# Varying a minibinder against a RICIN domain-containing protein

The target is a RICIN domain-containing protein from Micromonospora chersina.

Target sequence: MESYYIKALHSAKALTVSSLNEGAAVRQHTVAGSTADSIAKLQLWRTVTFGNGVESYMLAKKIKASDGSLVYGCIQRPGIYSGQTLVIKRCDGGHFQQWLYQMVGPGVHYQIQGVASSFYWKIQNASLADGANLTQSPTVGGWETRFRWVYSGSSCVFC

Starting binder sequence: MKVFNPMDLSMILAAVDHLKKKGFKGSAEEFLKEIRRKMKKAGFVLPHYKLYTDEDFVELIEYLL

Predicted starting complex, target first:
Amino acid sequence: MESYYIKALHSAKALTVSSLNEGAAVRQHTVAGSTADSIAKLQLWRTVTFGNGVESYMLAKKIKASDGSLVYGCIQRPGIYSGQTLVIKRCDGGHFQQWLYQMVGPGVHYQIQGVASSFYWKIQNASLADGANLTQSPTVGGWETRFRWVYSGSSCVFC
Amino acid sequence: MKVFNPMDLSMILAAVDHLKKKGFKGSAEEFLKEIRRKMKKAGFVLPHYKLYTDEDFVELIEYLL
């Protein structure tokens, strides 16, 4: 299964888990220099497809669940409030881990909406800094709400 | 233009970029044929078998060229 960086367009930074522990915040961070870089394991993603434009985004590296087991983690809403930081949680296919992608604008990029939600992915305050949180927000239109998947080249047919 | 999922789009972007860097010239249809040929040689199938037509891929490639 191929892995991808998910980059925010305003900063050109990759979605990155703050740690390999369940419940860790998803943030932006400078893209790893290569897939062999130690930070790459925090920012390489795979897709779980549900159909009809609905997907979960799974970290390629396993995370440590609260019970100590190693599990695959998916980007999840932590709750129902605007501005909450998205987290990595054990993949379970639940609605809080299901995302609707919408291809928008020139340059072929996406806005990502939570299933059964009015909220979209947004980098907090349009920050350009490493460590800025990925949040959910009812407002879109800024480049910090737009994302592009970038092929990592780790298993390259076209190298 | 057809809505592609983010991973399929990223693969086509990478394939087109690779062929351009190798000096490949041609129409979007010729790009698509070459992409399919390279993928088949590597044991992969371009992900259109469910919802995408060749015309969908050609339109995307035209946009990228």
């Amino acid at each position: 299964m191929e892995s991808y960086y998910i980059k925010a367009l305003h900063s050109a930074k990759a979605l990155t888990v703050s740690s390999l522990n369940e419940g860790a915040a998803v943030r932006q961070h400078t893209v790893a220099g290569s897939t062999a870089d130690s930070i790459a394991k925090l920012q390489l993603w795979r897709t779980v497809t549900f159909g009809n434009g609905v997907e979960s985004y799974m970290l390629a590296k396993k995370i440590k669940a609260s019970d100590g087991s190693l599990v695959y983690g998916c980007i999840q809403r932590p709750g129902i409030y605007s501005g909450q930081t998205l987290v990595i949680k054990r993949c379970d296919g639940g609605h809080f881990q299901q995302w609707l992608y919408q291809m928008v604008g020139p340059g072929v990029h996406y806005q990502i909406q939570g299933v059964a939600s009015s909220f979209y992915w947004k980098i907090q305050n349009a920050s350009l800094a490493d460590g800025a949180n990925l949040t959910q927000s009812p407002t879109v239109g800024g480049w910090e709400t737009r994302f592009r998947w970038v092929y990592s080249g780790s298993s390259c047919v076209f190298c | 233009m057809k809505v592609f999922n983010p991973m399929d789009l990223s693969m086509i972007l990478a394939a087109v970029d690779h062929l351009k860097k190798k000096g490949f010239k041609g129409s979007a249809e010729e790009f698509l044929k070459e992409i399919r040929r390279k993928m088949k040689k590597a044991g992969f199938v371009l992900p259109h078998y469910k919802l995408y037509t060749d015309e969908d891929f050609v339109e995307l490639i035209e946009y990228l060229l």

Nothing here is measured in an assay: all structures and effects on binding are computed predictions.

## Round 1: V to M at position 3

Against the starting design, our first baseline, V to M at position 3 is predicted to leave binding about the same. In the binder's opening loop, valine rests on target Y101. The longer methionine also reaches Q102 and M103, but touching more residues brings no clear benefit, so valine stays.

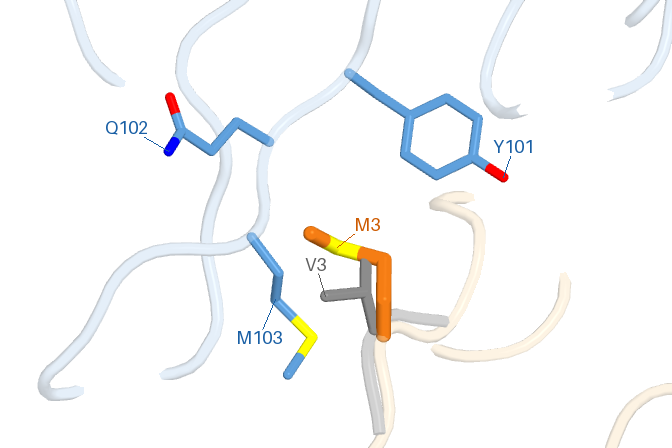
V to M at position 3, with the old side chain gray, the new one orange, and target Y101, Q102 and M103 blue. Each close-up shows one of several predicted models, with close polar atoms joined by dashes; the text counts only contacts that most of the models share.

## Round 2: Y to K at position 63

In the modelled complex, the variant with Y to K at position 63 binds about as favorably as the baseline. This third-helix tyrosine lies against target V108 and hydrogen bonds to the backbone of G107. Lysine makes no lasting contact, which suggests that those interactions contribute little. Tyrosine is retained.

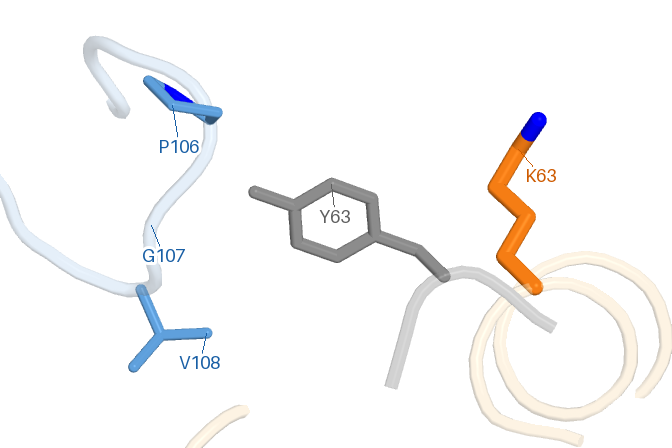
Y to K at position 63, beside target P106, G107 and V108.

## Round 3: N to S at position 5

The change under evaluation is N to S at position 5, and the result is a predicted tighter binder. Both loop residues touch target Y101 and bond through their backbone to target Y110, while serine gives up a hydrogen bond to target E55. The contacts do not explain the gain, though a more compact residue may suit this turn into the first helix. S5 joins the baseline.

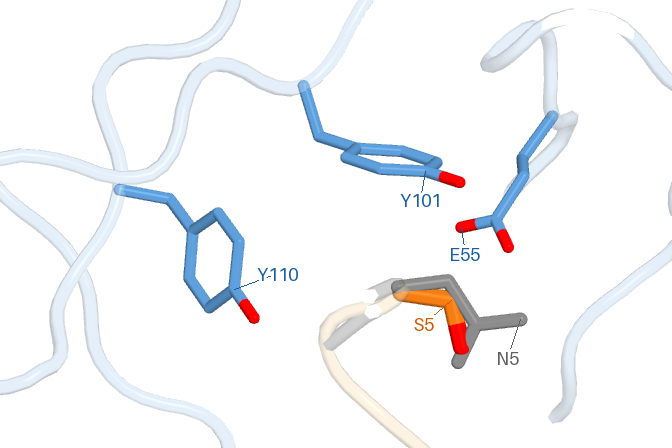
N to S at position 5, with target E55, Y101 and Y110.

## Round 4: P to L at position 6

Put simply, P to L at position 6 is predicted to make the binder stick far less tightly. Proline opens the first helix and nestles among the target's aromatic Y101, Y110 and W149. With leucine, the binder cannot be placed reliably, so there are no new contacts to interpret. Proline's compact ring may both fit this site and steady the helix start, and it stays.

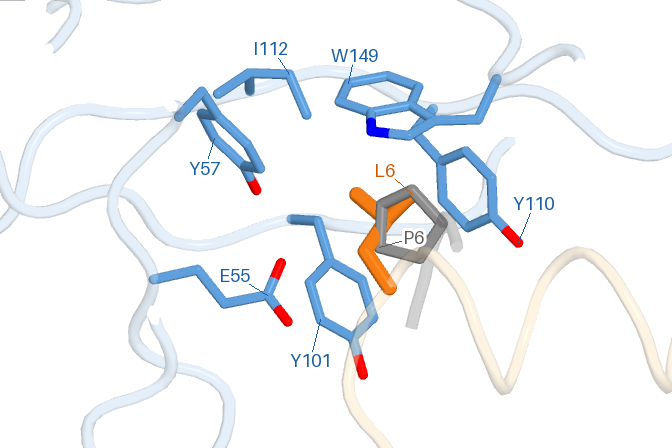
P to L at position 6, among target residues including Y101, Y110 and W149.

## Round 5: P to Y at position 6

With P to Y at position 6, binding is expected to fall far below the baseline. Tyrosine could in principle stack on the target rings that surround proline, but again no trustworthy bound structure emerges. Both replacements are bulkier and lack proline's backbone constraint, so either feature could be responsible. P6 remains.

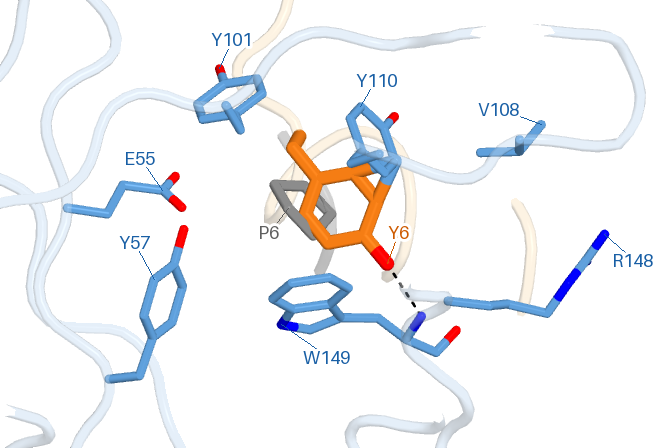
P to Y at position 6, among target residues including Y57, Y101, Y110 and W149.

## Round 6: Y to F at position 63

The variant with Y to F at position 63 performs on par with the baseline in the prediction. Tyrosine here touches target P106 and hydrogen bonds to its backbone. Phenylalanine, lacking the hydroxyl, simply leans on target P106 and V108. The hydrogen bond appears dispensable, and the baseline is unchanged.

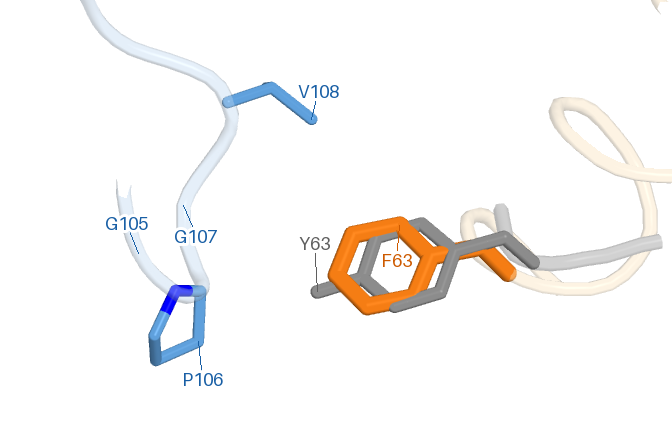
Y to F at position 63, along target G105 through V108.

## Round 7: S to Y at position 10

Against the baseline, S to Y at position 10 is predicted to give a poorer binder. Serine, on the first helix, sits against target W149, whereas the tyrosine variant has no dependable placement. The helix probably passes too close to the target to accommodate a large ring, and serine is kept.

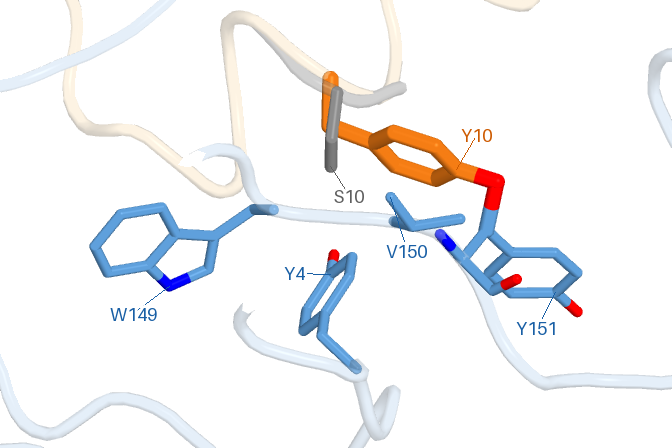
S to Y at position 10, facing target Y4, W149, V150 and Y151.

## Round 8: S to P at position 5

In the computed complex, the variant with S to P at position 5 binds about as well as the baseline. Proline, which has no amide hydrogen, keeps the contact with target Y101 but loses the backbone bond to Y110. Binder V3 and F4 now meet target M103, and binder S10 meets target Y151, perhaps compensating. S5 stays.

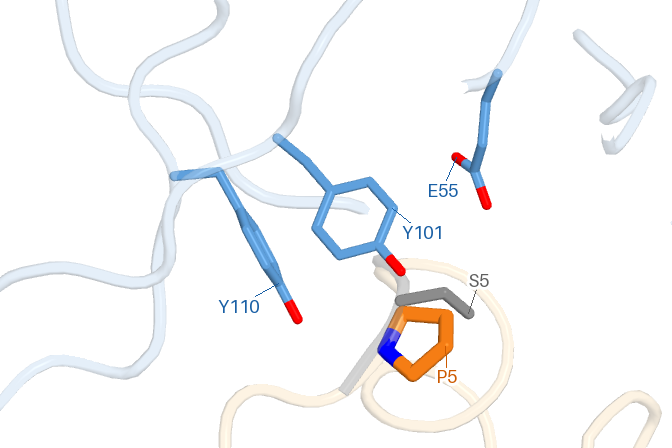
S to P at position 5, with target E55, Y101 and Y110.

## Round 9: L to M at position 13

Here the change is L to M at position 13, and predicted binding is about as tight as before. Leucine on the first helix touches target V108, while the more flexible methionine settles on no target residue. That hydrophobic contact seems minor, and the change is set aside.

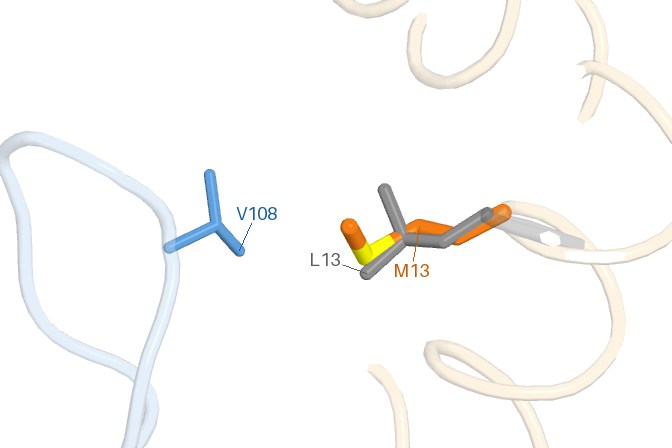
L to M at position 13, near target V108.

## Round 10: M to Q at position 7

In short, M to Q at position 7 is predicted to make the binder stick more tightly. Glutamine preserves this first-helix position's contact with target Y4 and adds a hydrogen bond to target T47. Similar in length to methionine but tipped with an amide, it plausibly suits a surface offering both a ring and a hydroxyl. Q7 is carried forward.

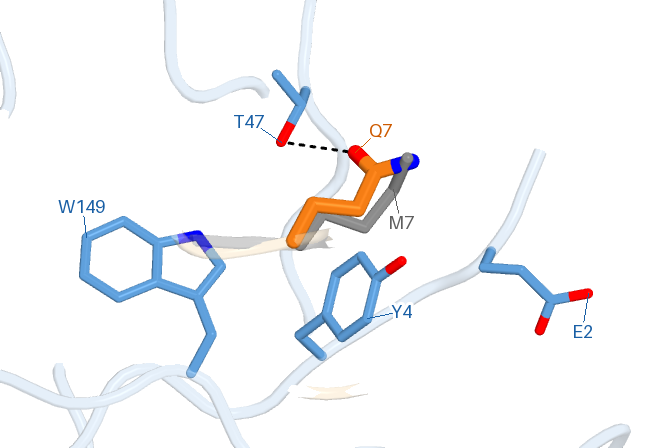
M to Q at position 7, with target E2, Y4, T47 and W149.

## Round 11: L to A at position 9

After L to A at position 9, binding is expected to stay roughly level. Leucine extends from the first helix to target V108 and Y110, which alanine only grazes. New contacts from binder L13 to target V108 and binder Y63 to target G107 may offset the loss. The baseline keeps leucine.

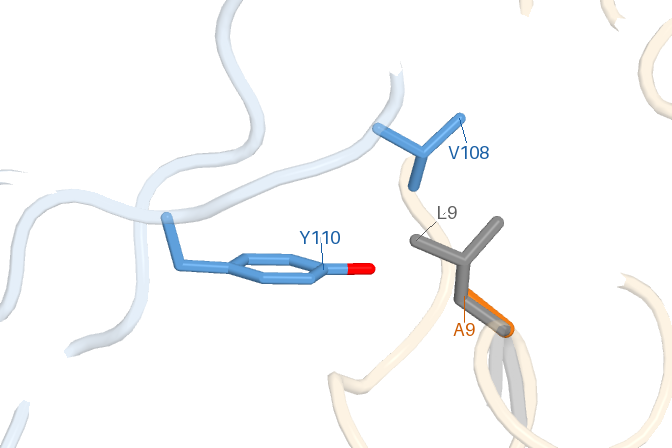
L to A at position 9, beside target V108 and Y110.

## Round 12: V to N at position 3

The variant with V to N at position 3 is predicted to outperform the baseline. Where valine only rests on target Y101, asparagine also touches Q102 and hydrogen bonds to the backbone of Y101 and M103. Its amide can both donate and accept, a likely match for an exposed strand edge that methionine could not offer. Binder F4 also gains contact with target M103, and binder S10 bonds to the backbone of target W149. N3 enters the baseline.

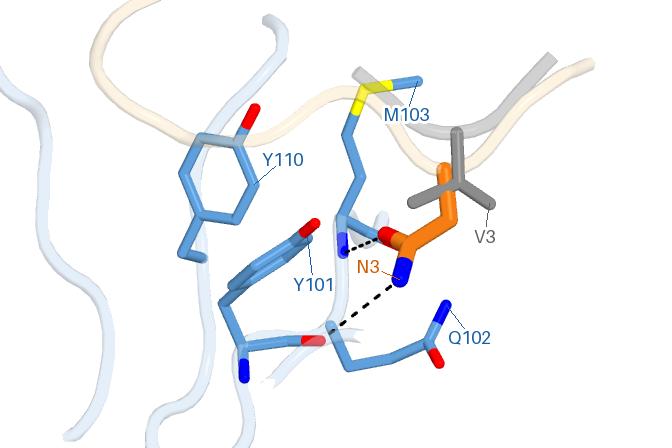
V to N at position 3, with target Y101, Q102, M103 and Y110.

## Round 13: Q to W at position 7

Compared with the baseline, Q to W at position 7 is predicted to make little difference. Glutamine now lies against target Y4 and T47, whereas tryptophan spreads over E2, Y4 and Y151. Hydrogen bonds shift elsewhere: binder S5 trades target Y110 for E55, binder H48 gains target T49, and binder S10 loses target W149. Gains and losses may cancel, and Q7 stays.

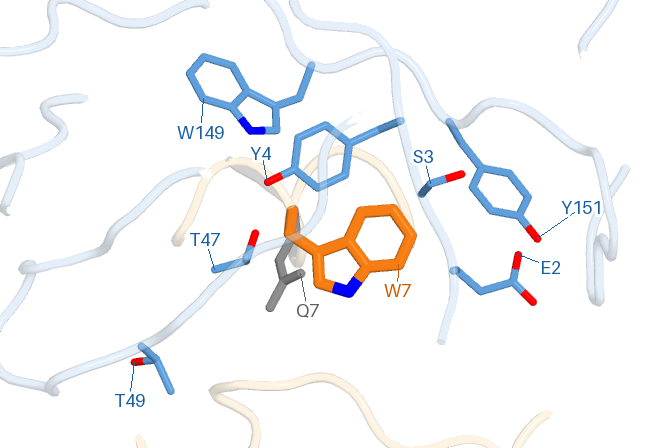
Q to W at position 7, with target residues including E2, Y4, T47 and Y151.

## Round 14: H to N at position 48

As modelled, the variant with H to N at position 48 binds about as favorably as the baseline. This loop histidine merely brushes target T49, and asparagine finds no steady partner. There is apparently little to lose here. Histidine remains.

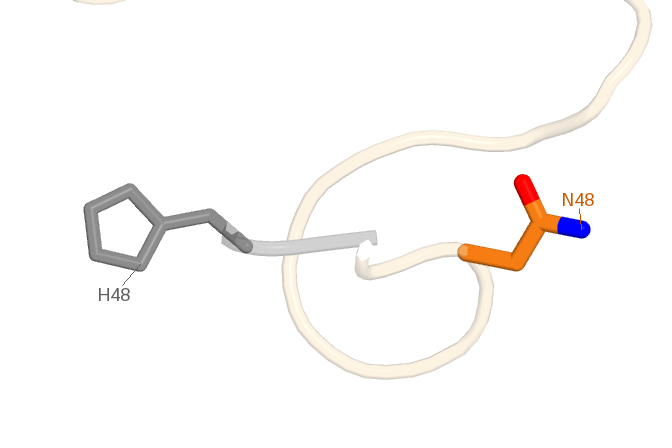
H to N at position 48, with the old binder overlaid on the new pose and no target residue near enough to draw.

## Round 15: N to E at position 3

This round evaluates N to E at position 3, and the result is a predicted far looser binder. Glutamate still touches target Y101 through M103 and bonds to the backbone of M103, but the bond to Y101 disappears. Binder Q7 and S10 lose contacts too. A carboxylate cannot donate a hydrogen bond, and placing its charge near backbone carbonyls is probably costly. N3 is kept.

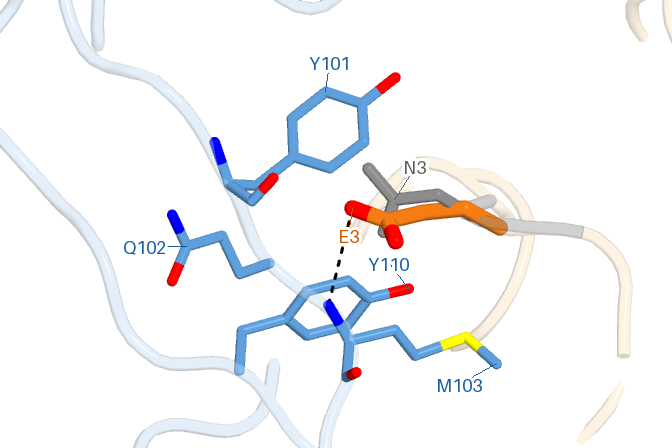
N to E at position 3, with target Y101, Q102, M103 and Y110.

## Round 16: A to S at position 15

Simply put, A to S at position 15 is predicted to leave the binder sticking much as before. Both small side chains reach from the first helix to target F158. The added hydroxyl forms no hydrogen bond with the target, and alanine stays.

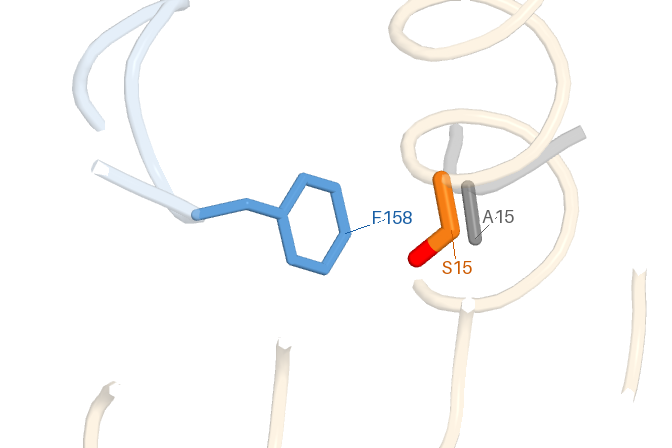
A to S at position 15, beside target F158.

## Round 17: F to N at position 44

With F to N at position 44, binding is expected to hold about level. This loop phenylalanine rests on target V157, while asparagine only skims V157, F158 and C159. The hydrophobic pairing looks sensible but seems to add little. The baseline retains F44.

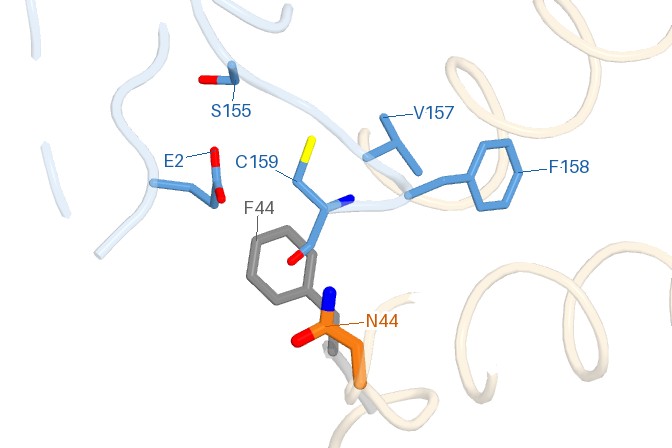
F to N at position 44, with target E2, S155, V157, F158 and C159.

## Round 18: A to G at position 15

The variant with A to G at position 15 performs better than the baseline in the prediction. Glycine keeps little of alanine's contact with target F158, but binder A14 now meets that ring and binder M11 reaches target E2. Binder S5 swaps its backbone bond to target Y110 for a bond to E55. Glycine usually destabilizes helices, yet removing the side chain may let this one settle as neither alanine nor serine allows. G15 is adopted.

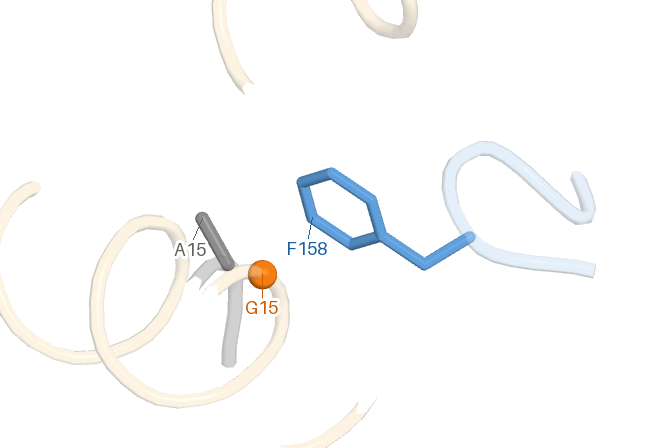
A to G at position 15, beside target F158.

## What this target wants from a binder

The best design combines N3, S5, Q7 and G15, and is predicted to bind far better than the start, with a confidently modelled interface.

Final sequence: MKNFSPQDLSMILAGVDHLKKKGFKGSAEEFLKEIRRKMKKAGFVLPHYKLYTDEDFVELIEYLL

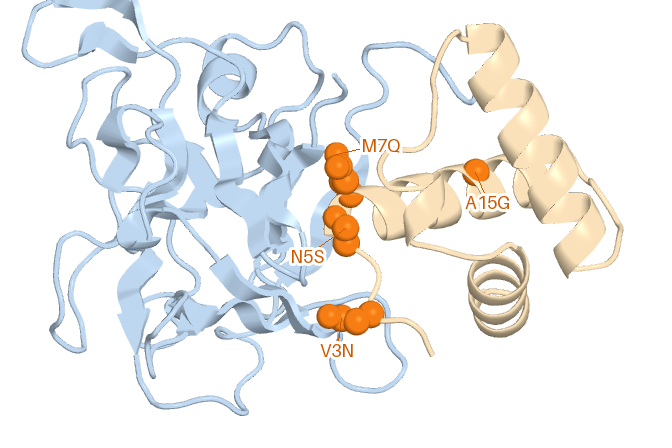
The whole final complex, with the target pale blue, the binder pale orange, and side chains that differ from the start as orange spheres.

The predictions favor an interface carried by the binder's opening loop and first helix. Position 3 does best with a neutral amide that pairs with the backbone of target Y101 and M103. Position 5 prefers serine or proline to asparagine, and position 6 favors proline against target Y101, Y110 and W149. At position 7, glutamine beats methionine beside target Y4, with tryptophan doing about as well. Small residues are favored further along: serine at position 10 against target W149, and glycine at position 15 near target F158, a ring that the binder's first two helices enclose.

Binder positions 9, 13, 44, 48 and 63 tolerate the individual changes tried, without predicted gain. What the predictions argue against is bulk in place of P6, a large ring at position 10, and glutamate at position 3.